Scientist: The target is the transcription regulator AsnC/Lrp ligand binding domain-containing protein from unclassified Theionarchaea, possibly just one domain: MGFVAKCFENVHEILGIKIEPGAEEPIKKELKKFPEVAAVYVSLGEYDIIALLTIEDSRELADFVSEKVRTLKGVKDTTTTLIRK

The starting minibinder is: SRRVRRALAAQRRRNAAFRRSLREGVVYELPFVDPNGEPYTLIPNNGGTAESVRKSLRLMLELAQARAREGEDEDARFLINVMSQIIDEIEQ

The predicted pose of the binder on its target:
Amino acid sequence: MGFVAKCFENVHEILGIKIEPGAEEPIKKELKKFPEVAAVYVSLGEYDIIALLTIEDSRELADFVSEKVRTLKGVKDTTTTLIRK
Amino acid sequence: SRRVRRALAAQRRRNAAFRRSLREGVVYELPFVDPNGEPYTLIPNNGGTAESVRKSLRLMLELAQARAREGEDEDARFLINVMSQIIDEIEQ
């Protein structure tokens, strides 16, 4: 089973996060604590951190991003893309 | 490999349909296939504008690149190639 099948099993969203310089490890550590977060990657492009989310409901997704992610110290912006089978 | 060649051919057909949808201004979803030919769809969270589609493609590309940096992964390299091709096609 390849990267896409393993990575996106039960994953419904890809979250791109822009952060203040130097906040990578604290934010990565906090994100990994959330049960809604299946994986966290450090990125070197337009985004600084990429998180894979398992939230099926759009209302719950919006609440999670606004209340749990954007409130983390050092988070400047987020971009969400839905992924569906 | 045979698996990857088949997936790329399927992706090329989807890209042609996607480009037509972009020209007509009717884009809400970006279909793609994985290296096994399994269908997936990227859906921009804030509507289907050309800019939101570009952000979704860039995010997926950067995810694949991050995964590839963790080790050699044929699937990650496949997605890098696919997402780069789609991005190049929509910027023509």

All structures and outcomes here are computed predictions, so real binding may differ.

The first step is L63V/R69D in the binder's second helix. L63 rests against target F8, I14, Y41, I50 and L52, while R69 hydrogen-bonds to target V42's backbone and touches L44. What happens?

Colleague: The pair is predicted to diminish binding sharply. V63 reaches only F8 and L52, and D69 has no lasting contact. Valine may underfill the hydrophobic patch, though either mutation could be responsible.

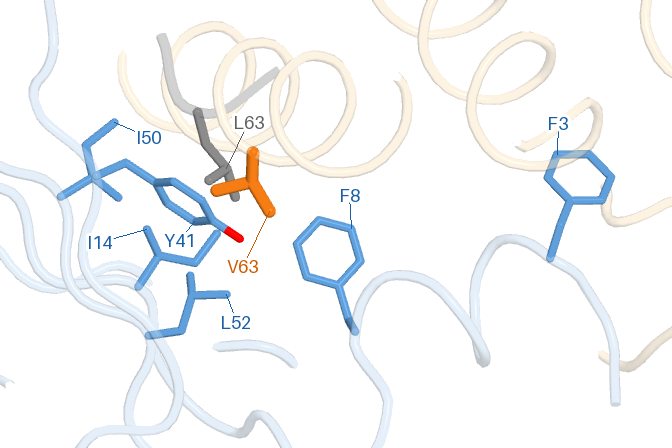
L63V (old side chain gray, new orange) with target F8, I14, Y41, I50 and L52 in blue. These views use one predicted model apiece and draw its polar contacts as dashes; only those that persist from model to model count as bonds in the text.

Scientist: What about E62I? In the same helix, E62 hydrogen-bonds to target S43 and the backbone of E46 and Y47, despite E46's like charge.

Colleague: It ranks far lower. Isoleucine touches target Y47 and I50 but cannot hydrogen-bond, probably leaving that loop's backbone without a partner.

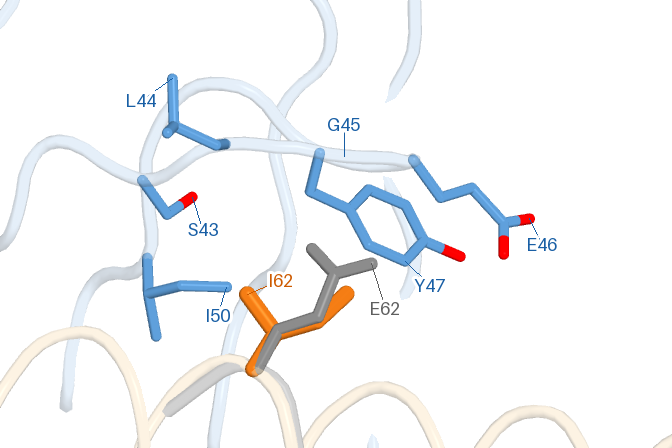
E62I beside target S43, E46, Y47 and I50.

Scientist: And A10R, in the first helix, where alanine makes no steady target contact?

Colleague: The ranking is essentially unchanged. Arginine finds no partner either.

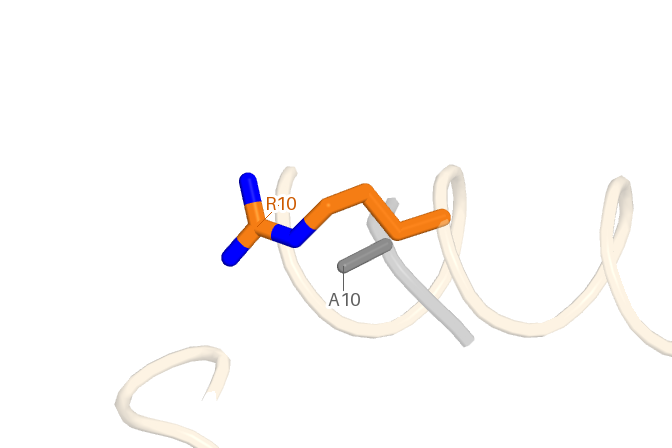
A10R, with no target residue close enough to draw.

Scientist: How does E62D treat those hydrogen bonds to the target loop?

Colleague: It ranks about level. Aspartate loses target S43 but still bonds to the E46 and Y47 backbone, suggesting those are the bonds that matter.

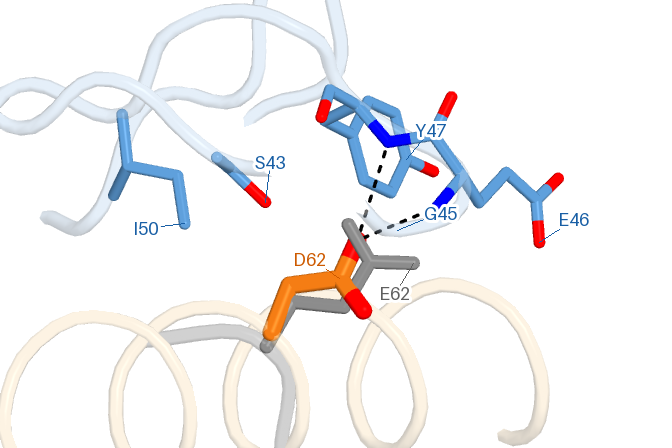
E62D beside target S43, G45, E46 and Y47.

Scientist: And E62F, replacing the same hydrogen-bonding acid with a ring?

Colleague: Predicted binding drops steeply. Phenylalanine lies against target G45, E46 and Y47, but packing apparently cannot replace a carboxylate's hydrogen bonds.

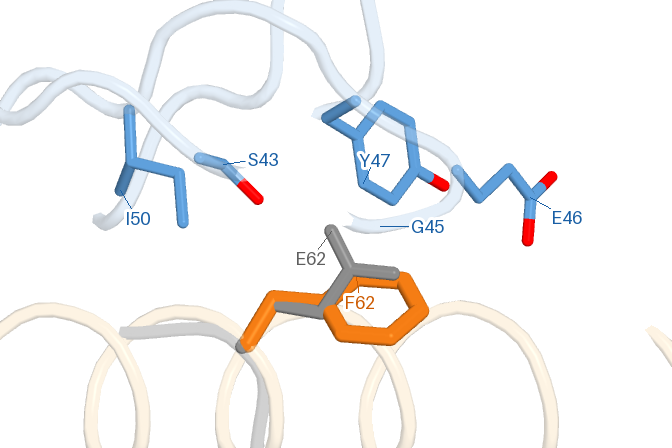
E62F beside target G45, E46 and Y47.

Scientist: Next is R69L, at the arginine that meets target V42's backbone and L44.

Colleague: There is little change in rank. Leucine only grazes L44, so the hydrogen bond seems dispensable. That casts suspicion on L63V earlier, although aspartate at 69 might carry its own cost.

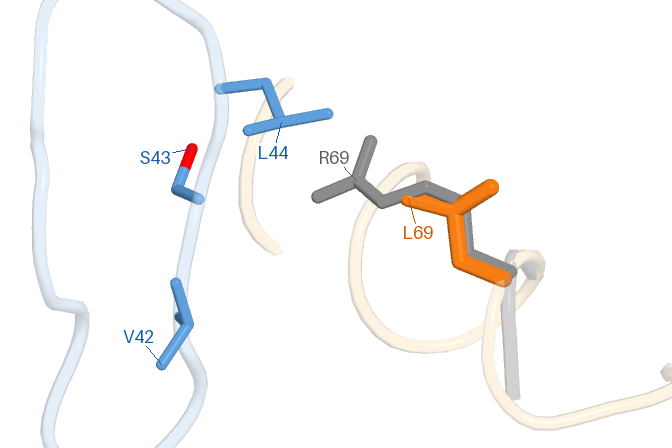
R69L near target V42, S43 and L44.

Scientist: What of L42R? L42, on the binder's second strand, sits against target T81 and I83.

Colleague: It ranks much lower, and the complex has no reliable predicted arrangement. A long, charged side chain probably fits poorly in this largely nonpolar spot.

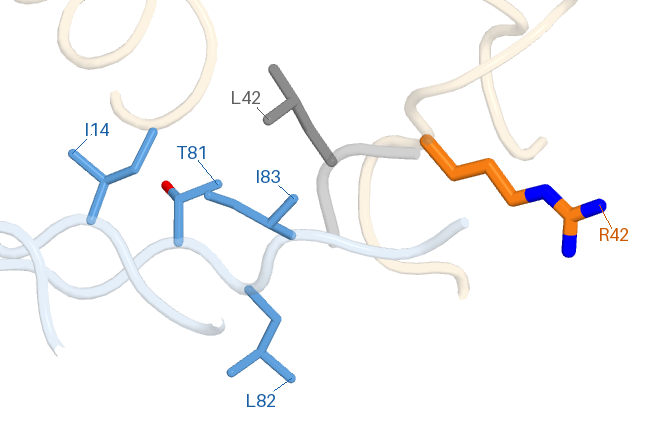
L42R with target I14, T81, L82 and I83.

Scientist: And E70I, where the second helix leans on target Y41?

Colleague: The rank holds steady. Isoleucine also touches Y41, so the charge seems unnecessary.

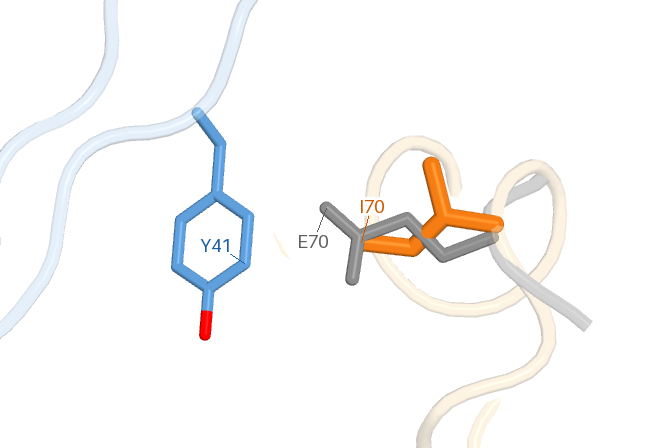
E70I beside target Y41.

Scientist: What does L42V do to the leucine's packing against target T81 and I83?

Colleague: It is predicted to diminish binding. Valine merely brushes T81 and L82, and a new salt bridge from binder E29 to target R84 does not compensate. Leucine's reach appears to matter as well as its hydrophobicity.

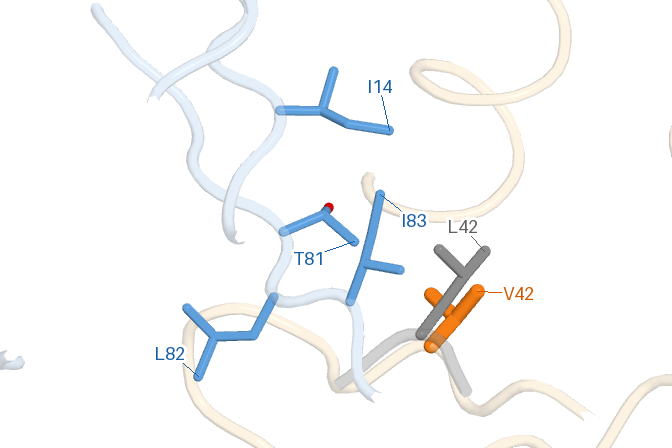
L42V with target T81, L82 and I83.

Scientist: Now Y40W/S56Y. Y40, on the second strand, touches target V4, F8, I83 and K85. S56, on the second helix, hydrogen-bonds to target T81.

Colleague: Together they rank far lower. W40 has no lasting contact, Y56 hardly reaches T81, and binder N45 loses its backbone bond to target T80. Extra bulk at either site may disturb the pairing of binder and target strands.

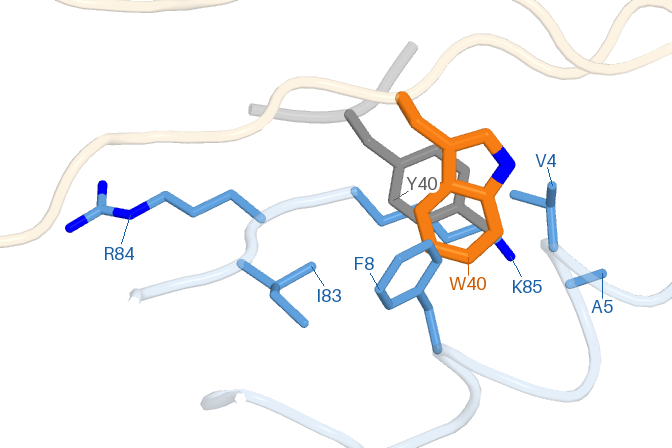
Y40W with target V4, F8, I83 and K85.

Scientist: And Y40V/A66L, changing that tyrosine along with the second-helix alanine against target Y41?

Colleague: A large loss of binding is predicted. V40 keeps only target F8. L66 touches Y41 and S43, while binder R69 and E70 lose their contacts. Lost packing at 40 or crowding at 66 could explain it.

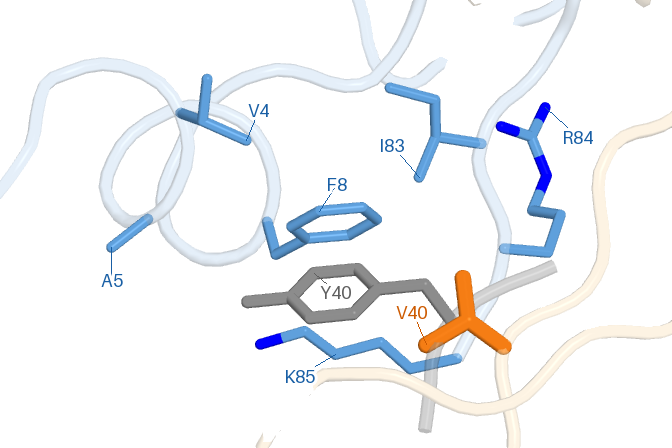
Y40V with target V4, F8, I83 and K85.

Scientist: What about S56G, removing the hydroxyl that bonds to target T81?

Colleague: That ranks far lower, so the starting design remains the running best. Glycine scarcely contacts T81. The missing hydrogen bond probably matters, and glycine may also loosen the helix.

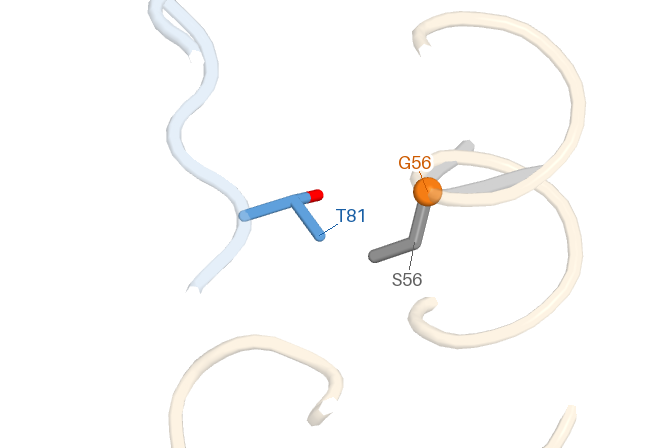
S56G beside target T81.

Scientist: Next comes N45E/R67F. N45, in a binder loop, pairs backbone to backbone with target T80. R67, on the second helix, touches target F3.

Colleague: This is predicted to boost binding greatly and becomes the running best. E45 lies against target T79 and hydrogen-bonds to T80's backbone, while F67 meets C7 and Y41. Binder D75 and F78 also pick up target V4, which D34 and Y40 release. Glutamate's reach and the ring's hydrophobic packing may both help, but their shares are unknown.

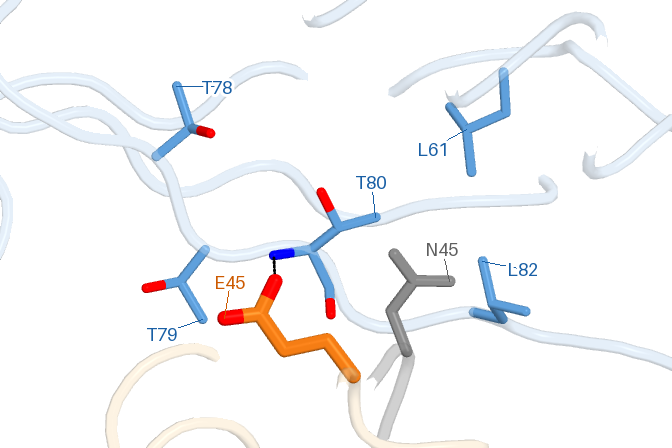
N45E with target T78, T79, T80 and L82.

Scientist: From there, what does E45D/F67R do to those contacts with target T79, T80, C7 and Y41?

Colleague: It ranks lower. D45 pairs with T80 much as asparagine did, R67 returns to target F3, and binder R54 loses a salt bridge to target E46. The shorter acid, the missing ring or both could account for it.

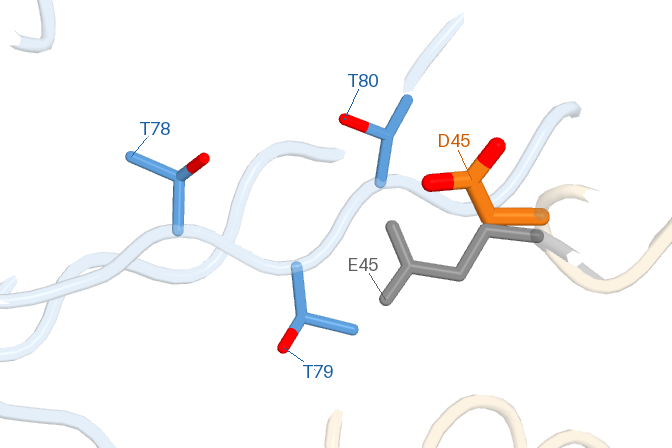
E45D beside target T78, T79 and T80.

Scientist: And L59Q/E70L in the second helix? L59 nestles among target I14, L15, G16, Y47 and I50, and E70 touches Y41.

Colleague: It is roughly level with the running best and is not kept. Q59 retains target I14, Y47 and I50 and hydrogen-bonds to T81 and T79's backbone, while L70 stays on Y41. The new bonds may offset lost hydrophobic packing.

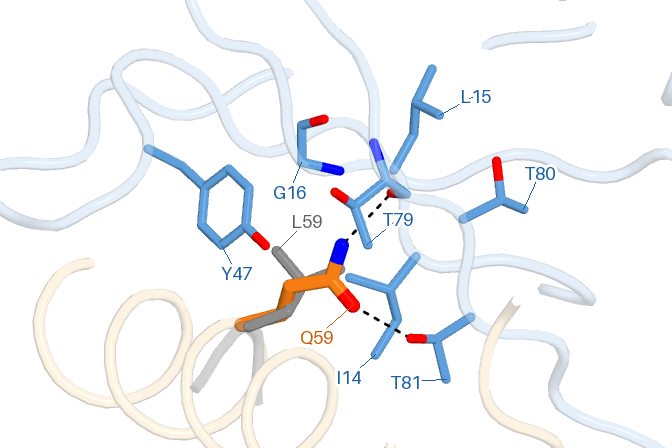
L59Q with target I14, Y47, T79 and T81.

Scientist: What about R77L? That arginine, in the third helix, has no steady target contact.

Colleague: It is predicted to boost binding and joins the running best. Leucine makes no steady contact either, so the interface does not explain the gain. An effect on the binder's own fold is possible.

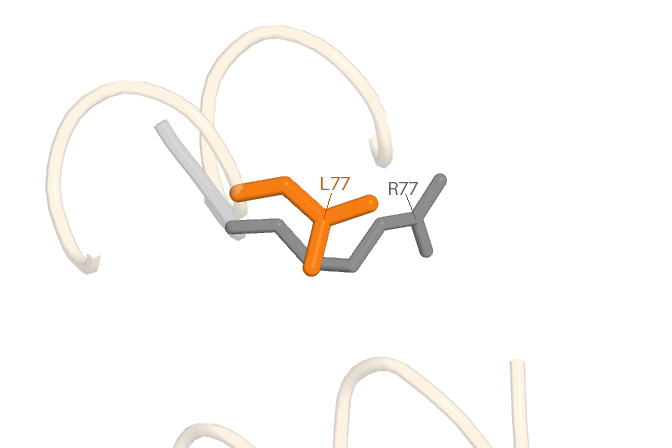
R77L, with no target residue close enough to draw.

Scientist: Then N36G/R54P. N36, in a loop, has no lasting target contact, and R54, on the second helix, forms the salt bridge with target E46.

Colleague: The ranking barely moves, and the running best stays. Neither new residue holds on to the target, so that salt bridge looks optional.

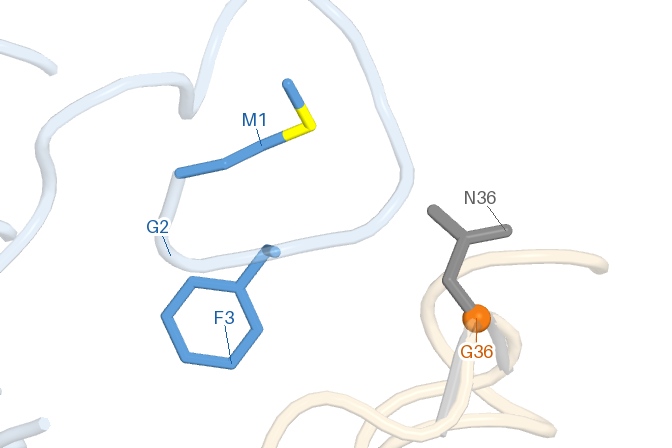
N36G near target M1, G2 and F3.

Scientist: And I43G/E45D? I43, on the second strand, pairs with target L82's backbone and rests against L82 and R84. E45 holds target T79 and T80.

Colleague: They rank far lower. G43 keeps the backbone bond without the packing, D45 loses steady contact, and binder E38's salt bridge to target K85 disappears. A flexible glycine may fray the strand pairing, though aspartate could contribute.

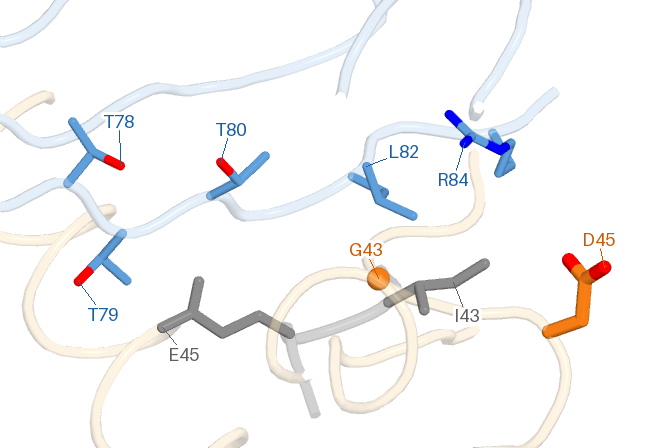
I43G/E45D with target T79, T80, L82 and R84.

Scientist: Which design is best overall?

Colleague: The one carrying N45E/R67F/R77L, which ranks far above the start and has a confidently predicted interface: SRRVRRALAAQRRRNAAFRRSLREGVVYELPFVDPNGEPYTLIPENGGTAESVRKSLRLMLELAQAFAREGEDEDALFLINVMSQIIDEIEQ

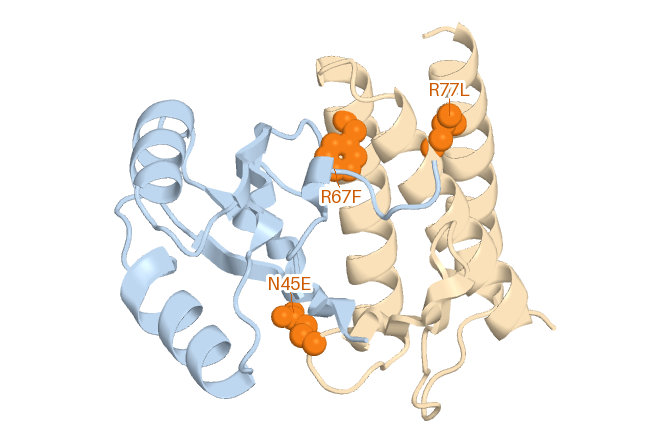
The final complex, with the target pale blue, the binder pale orange and side chains that differ from the start as orange spheres.

Scientist: So what does this target want from a binder?

Colleague: The predictions favor backbone pairing of binder residues 41, 43 and 45 with target R84, L82 and T80, supported by leucine at 42 and probably isoleucine at 43. Along the binder's second helix, they favor serine at 56 for target T81, an acid at 62 for the E46 and Y47 backbone, and probably leucine at 63 for the patch around I14, Y41, I50 and L52.

Glutamate at 45 and phenylalanine at 67, which ends up against target F8 and Y41, are favored as a pair. Leucine at 77 helps without a clear interface role. Binder positions 10, 36, 54, 59, 69 and 70 tolerate some change.

The predictions argue against hydrophobic residues at 62, arginine or valine at 42, and glycine at 56. Replacing Y40, enlarging 56 or 66, and shrinking 43 or 63 also look risky, though that evidence comes only from paired mutations.